The target was an HTH hxlR-type domain-containing protein from Chloroflexota, possibly a single domain of a longer chain.

Target sequence: MLPKTPSIRCPLGVISVGGKIKLNIGWYLLNGPKRFGDLLRLMPETSRQMLTLQLRDLEQLGIIERKVFPQIPARVEYSLSEYGKGLEPMLRQMQQWEEEFPWILR

Its site combined a largely hydrophobic helical surface, including Leu23, Met90, Met94 and Trp97, with loop residues such as Phe101, Trp103 and Ile104. A 63-residue minibinder met it with two helices and served as the first reference, the best design so far.

Starting binder: NDDDDDDGDDDGSASRSFKALRAAALVINQVLQKIRESGEPPSEEEIEIIKENVYIYRAALFQ

This is the structural model for those sequences.
């Protein structure tokens, strides 16, 4: 049974963009904690507002953790949770598919 | 053939997602392997199957 709708209520690129941003965040955090500014610099095509939304989604999913350091101004770092680290094989599988078949994520 | 039962998969909120991830990945890998072996560009049907399962995989990963 195929999904009956090829479209989402927004252009497909909106959902695809959000999912791609989440994959990129996951991939970057495999290398250790990152600050918001680090992630923003790694994804220069992504707006600050969009990155915030995706990080909140990943936090709500339990994939990443946000750590606030007690200083002024507050310092925030993101890292993979234990659950998120368990996703490493699946994150890397998607990376391998995209590398071999670039059309797979378009 | 039913050793995919999820008796050990209830140890977390993600057990259903892991099953969906694994099922989608199997389909994707099977179709991609056929494309590699044929040496031909993927057909429209093959692309559609792969993209549907990639969507499922991403949804399960981030759901």
């Amino acid at each position: 049974m195929l999904p009956k709708t090829p479209s989402i209520r927004c252009p497909l690129g909106v959902i695809s963009v959000g999912g791609k941003i989440k994959l990129n965040i996951g991939w970057y955090l495999l290398n250790g904690p990152k600050r918001f500014g680090d992630l923003l610099r790694l994804m220069p095509e992504t707006s600050r507002q969009m990155l915030t939304l995706q990080l909140r989604d990943l936090e709500q999913l339990g994939i990443i953790e946000r750590k606030v350091f007690p200083q002024i101004p507050a310092r925030v770092e993101y890292s993979l949770s234990e659950y998120g680290k368990g996703l490493e094989p699946m994150l890397r599988q998607m990376q391998q598919w995209e590398e071999e078949f670039p059309w797979i994520l378009r | 053939n039913d050793d995919d039962d999820d008796d050990g998969d209830d140890d977390g909120s993600a057990s259903r997602s892991f099953k969906a991830l694994r099922a989608a990945a199997l389909v994707i890998n099977q179709v991609l392997q056929k494309i590699r072996e044929s040496g031909e560009p993927p057909s429209e049907e093959e692309i559609e199957i792969i993209k549907e399962n990639v969507y499922i995989y991403r949804a399960a990963l981030f759901q």

All structures and binding effects below came from computation, not measurement.

## Candidate 1

Ile28Thr and Ile47Lys replaced binder residues lying against target Trp97 and Trp103, respectively. This variant was predicted to be a weaker binder than the reference. Both new side chains kept their partners, but binder Phe18 and Val54 lost packing and Tyr57 lost a hydrogen bond. Contacts gained elsewhere apparently did not compensate.

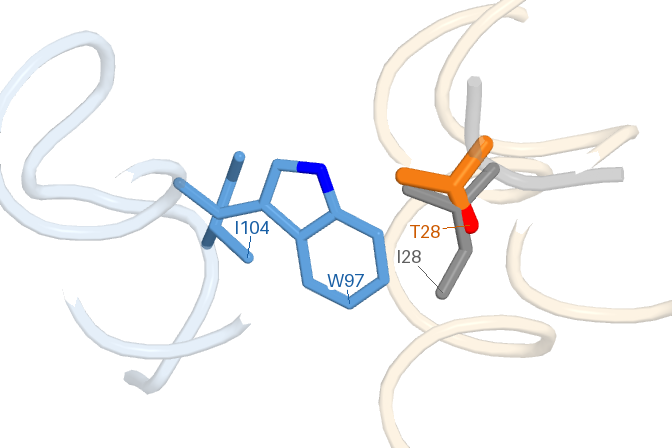
Ile28Thr beside target Trp97 and Ile104, with the old side chain gray, the new one orange and target residues blue. In every panel, a dashed line is a polar contact in that particular model; the description keeps to bonds found in a majority of the models.

## Candidate 2

Leu21Lys, Leu32Phe, Pro42Asp and Phe62Asp spanned the interface. The old residues touched target Met90 (from position 21), Trp97 and Phe101 (32), Trp103 (42), and Lys22, Leu23, Leu58 and Ile63 (62). Modelled binding was far weaker than in the reference, with no reliable pose. Putting charges into hydrophobic contacts was a plausible cause.

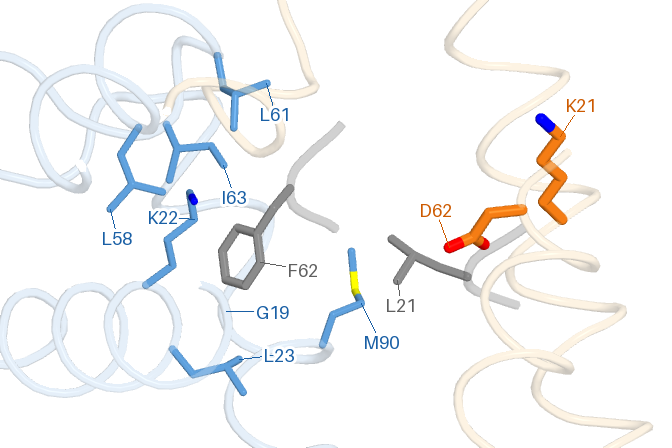
Phe62Asp and Leu21Lys laid onto the earlier pose, near target Lys22, Leu23, Leu58 and Met90.

## Candidate 3

Asp5Pro changed a loop residue with no steady target contact, while Ile47Lys revisited the contact with target Trp103. The model expected binding to hold. Binder Lys47 still met the tryptophan, probably through the hydrocarbon part of its side chain.

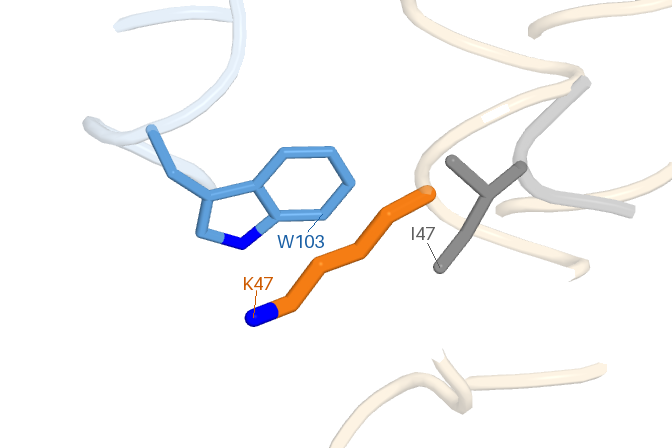
Ile47Lys beside target Trp103.

## Candidate 4

Val54Gln and Phe62Asp altered helix 2, where the valine contacted target Met94 and Ile104 and the phenylalanine sat by target Leu23 and Leu58. Predicted affinity trailed the reference badly, and no dependable complex emerged. Burying either polar group would likely cost hydration with little in return.

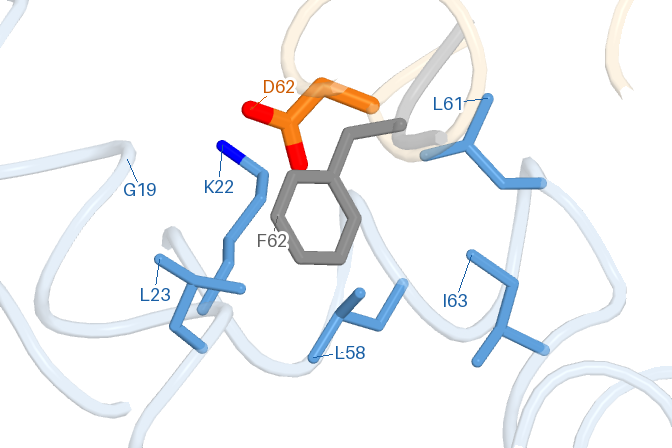
Phe62Asp laid onto the earlier pose, among target Lys22, Leu23, Leu58 and Ile63.

## Candidate 5

Leu32Phe came with Arg36Asn, Lys51Val and Arg58Phe. In that order, the old residues packed against target Trp97 and Phe101, formed a salt bridge with Glu100, hydrogen-bonded to the Arg106 backbone, and touched Leu23. In the prediction, this binder greatly underperformed the reference and could not be placed confidently. Lost polar anchors or crowding by the new rings may have been responsible.

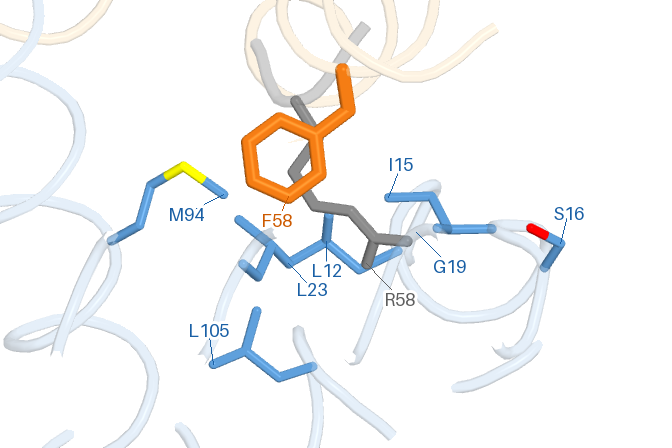
Arg58Phe near target Ile15, Gly19, Leu23 and Met94.

## Candidate 6

Lys51Trp, Glu52Ile and Tyr57Asn all lay in helix 2. The lysine bonded to the backbone of target Arg106, and the glutamate had no lasting contact. The tyrosine covered target Met90, Met94 and Trp97 and bonded to the Met90 backbone. Computed affinity fell sharply, leaving the pose uncertain. Asparagine seemed too small and polar for that surface, although the other substitutions could have contributed.

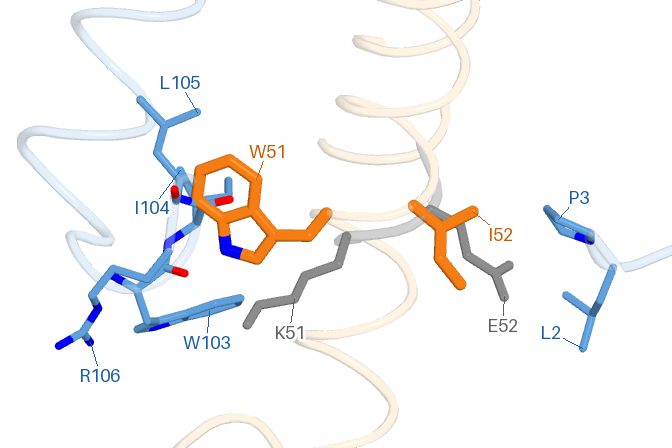
Lys51Trp and Glu52Ile laid onto the earlier pose, near target Trp103, Ile104 and Arg106.

## Candidate 7

Val54Gly and Phe62Asp again changed the residues facing target Met94 and Leu23, joined by Gln63Val, whose glutamine only grazed target Leu61. This variant was predicted to be a much weaker binder, without a credible pose. Glycine offers no side chain for packing and destabilizes helices, which may have compounded the loss of the aromatic ring.

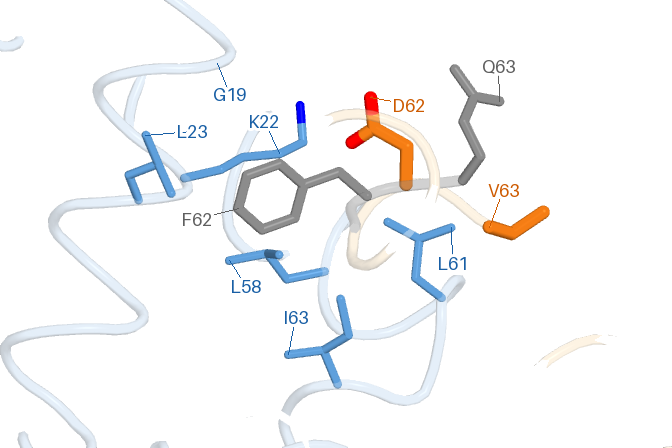
Phe62Asp and Gln63Val laid onto the earlier pose, near target Leu23, Leu58 and Leu61.

## Candidate 8

Asp5Pro, in the non-contacting loop, and Ile28Thr, against target Trp97, were combined with Arg58His, whose arginine touched target Leu23. The modelled association was stronger than in the reference, and all three were carried forward.

Binder His58 nestled against target Ile15, Gly19 and Met94 and hydrogen-bonded to the Gly19 backbone. Binder Asn29 gained a bond to target Gln93, while binder Tyr57 lost its backbone bond. A compact ring able both to pack and to hydrogen-bond offered a likely explanation, though histidine was never tested alone.

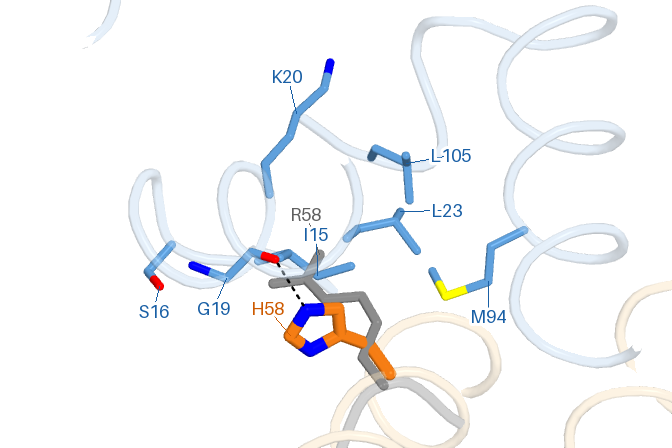
Arg58His among target Ile15, Gly19, Leu23 and Met94.

## Candidate 9

Leu21Phe, Tyr57Leu and Phe62Lys changed residues resting on target Met90, the Met90–Trp97 stretch and the Leu23 patch, respectively. The model expected binding to fall steeply and found no convincing pose. Like aspartate before it, lysine at binder position 62 may have been unsuited to its mostly hydrophobic surroundings.

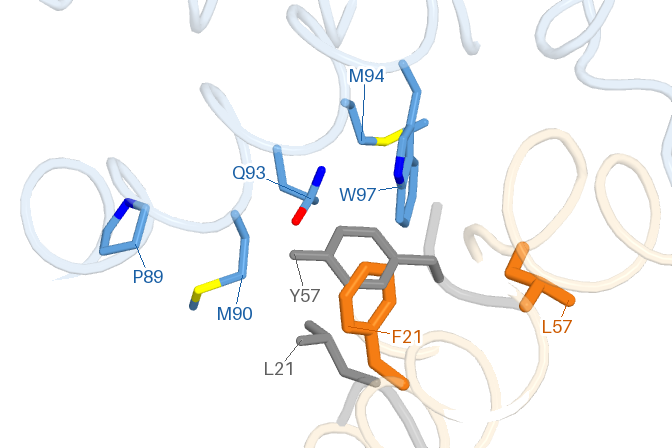
Tyr57Leu and Leu21Phe laid onto the earlier pose, by target Met90, Gln93, Met94 and Trp97.

## Candidate 10

Asn29Leu, Arg36Tyr and Lys51Ala replaced the binder's polar links to target Gln93 and Trp97, to Glu100, and to the Arg106 backbone. Predicted affinity lagged far behind the reference, with no trustworthy placement. Those directional interactions may together have helped to orient the helices.

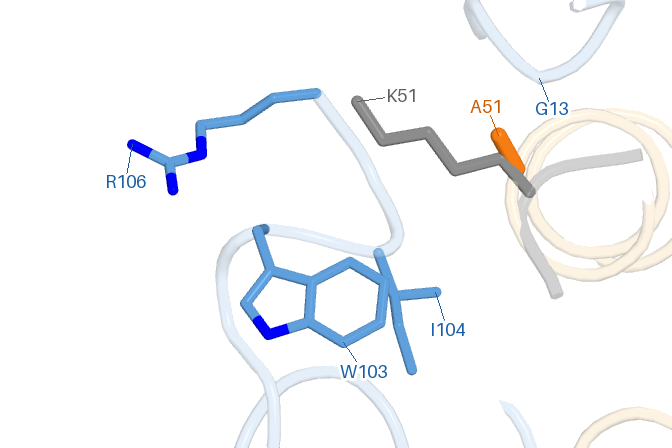
Lys51Ala laid onto the earlier pose, near target Gly13, Trp103 and Arg106.

## Candidate 11

Asp6Ser in the loop and Ala20Ile in helix 1 changed residues without steady target contacts. The binder was computed to outperform the reference, and both substitutions were kept. Neither new residue engaged the target, so the contacts did not explain the gain.

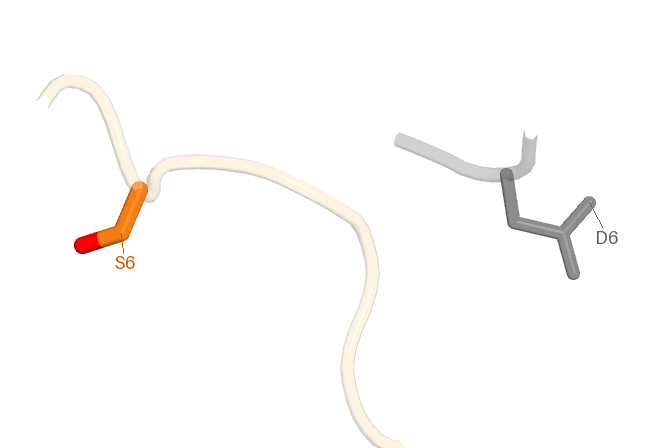
Asp6Ser with the old binder laid onto the new pose and no target residue close enough to draw.

## Candidate 12

Lys51Pro, Tyr55Trp and Tyr57Arg altered helix 2. The lysine touched target Gly13 and Trp103 and bonded to Arg106, while the tyrosines lay on target Gly13–Ile15 and the Met90–Trp97 stretch. Predicted affinity dropped heavily, and the pose was unresolved. Proline could have disrupted the helix, and arginine brought charge to a largely nonpolar surface.

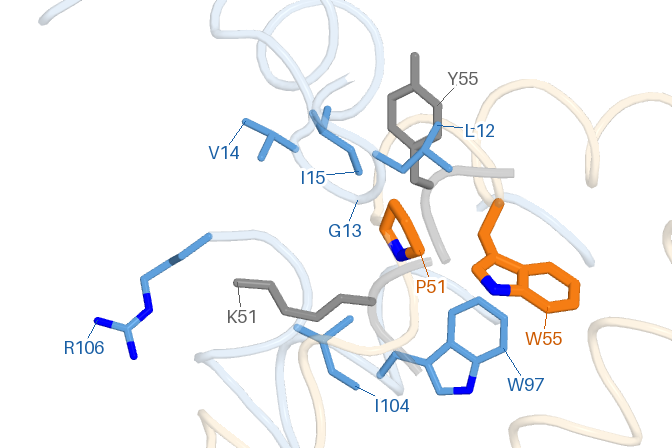
Tyr55Trp and Lys51Pro laid onto the earlier pose, near target Gly13, Val14, Ile15 and Arg106.

## Candidate 13

Asp7Asn and Gly8Pro, at loop positions making no steady contact, accompanied Ile47Lys against target Trp103. This variant was predicted to bind about as well as the reference, which was retained. The tryptophan contact survived. Binder Lys51 lost its bond to target Arg106, suggesting that this bond was not essential by itself.

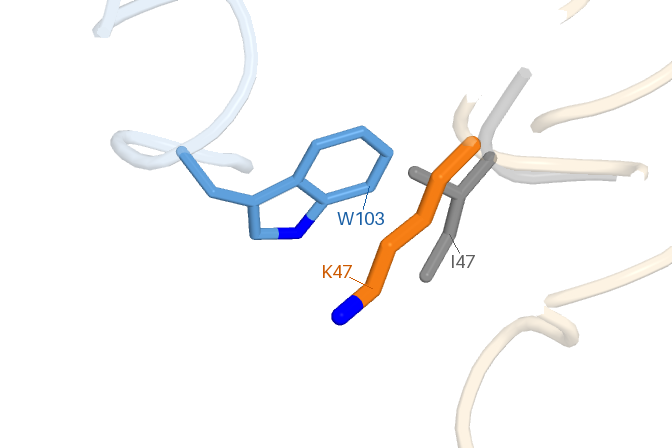
Ile47Lys next to target Trp103.

## Candidate 14

Leu32Ala, Tyr55Ala and Tyr57Ile shrank side chains touching target Phe101 and Ile104, Gly13–Ile15, and the Met90–Trp97 stretch, respectively. Modelled binding was about as strong as in the reference, so none was adopted here. Binder Ile57 still reached target Met90, Met94 and Trp97. The alanines lost some packing, perhaps offset as binder Ile35 and Ile50 met target Phe101.

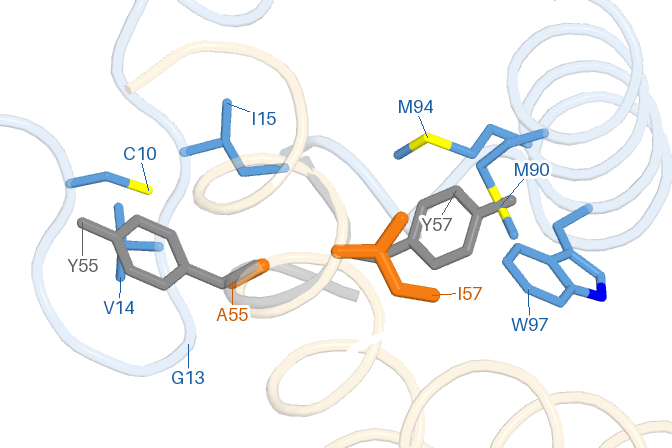
Tyr57Ile and Tyr55Ala near target Gly13, Ile15, Met90, Met94 and Trp97.

## Candidate 15

Leu32Ala and Tyr55Ala returned alongside Ile50Leu and Leu61Met. The old isoleucine contacted target Trp103 and Ile104, and the leucine at binder position 61 touched only target Met90. The model expected binding to rise, and this candidate became the reference.

Binder Met61 reached target Leu87, Met90, Leu91 and Met94, plausibly because its long, flexible side chain could follow that hydrophobic surface. Binder Leu50 lay against target Phe101 and Trp103, and binder Ile35 also met Phe101. The alanines had appeared in the previous, neutral candidate, which pointed toward Met61, Leu50 or the retained Tyr57 without separating them.

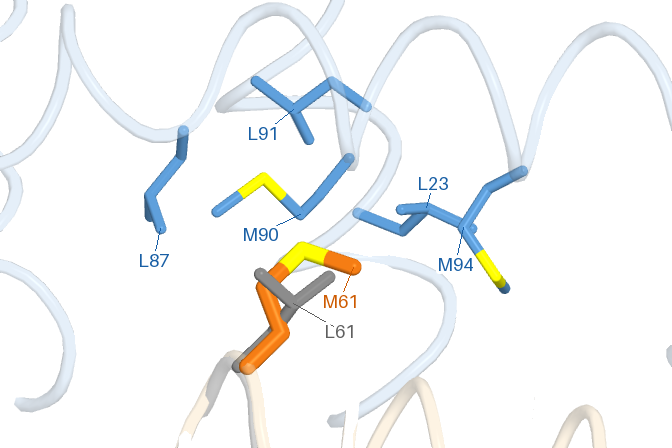
Leu61Met among target Leu23, Leu87, Met90, Leu91 and Met94.

## Candidate 16

Arg36His, Ala55Ser and Gln63Leu replaced the salt bridge partner of target Glu100, a contact with target Gly13 and Ile15, and a light touch on target Leu61. Predicted affinity fell far short of the reference, with no well-defined pose. Shorter and mostly uncharged, histidine probably could not sustain the salt bridge, though its effect was not isolated.

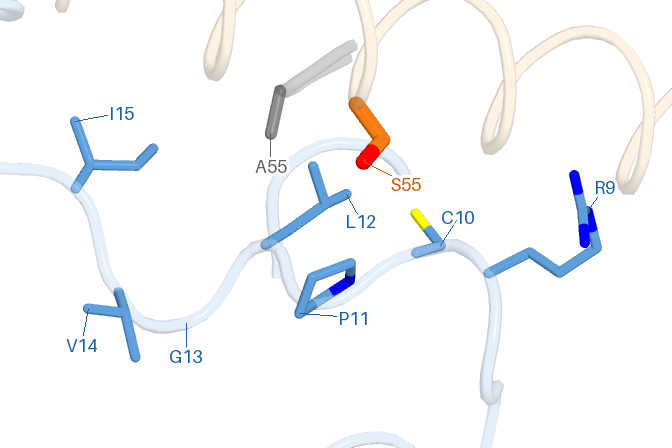
Ala55Ser beside target Gly13, Val14 and Ile15.

## What the predictions favored

Candidate 15 was the best overall, with a confidently modelled interface and far stronger predicted binding than the start. It carried Asp5Pro, Asp6Ser, Ala20Ile, Ile28Thr, Leu32Ala, Ile50Leu, Tyr55Ala, Arg58His and Leu61Met.

Final binder: NDDDPSDGDDDGSASRSFKILRAAALVTNQVAQKIRESGEPPSEEEIEILKENVAIYHAAMFQ

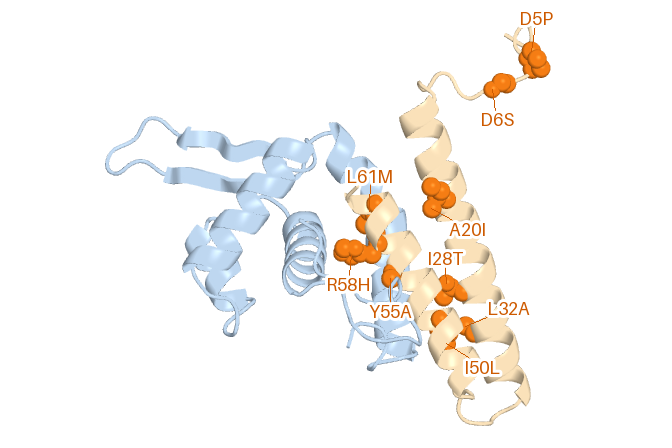
The final complex, with the target pale blue, the binder pale orange and side chains differing from the start as orange spheres.

The predictions favored a hydrophobic face on binder helix 2. Leu50 covered target Phe101 and Trp103, while Val54, Tyr57 and Met61 spanned the target helix from Leu87 to Trp97, and Phe62 sat on target Leu23, Leu58 and Ile63. On helix 1, Leu21 met target Met90, and Ala25 and Thr28 met target Trp97. Alanine sufficed at binder positions 32 and 55, and position 47 tolerated lysine.

The favored polar residues had specific target partners: binder Asn29 with Trp97, Arg36 with Glu100, and Lys51 and His58 with the backbones of Arg106 and Gly19.

Because substitutions always came in groups, the warnings were inferences. The predictions argued against charge at binder position 62, glutamine or glycine at 54, asparagine or arginine at 57, phenylalanine at 32, and replacing Arg36 or Lys51.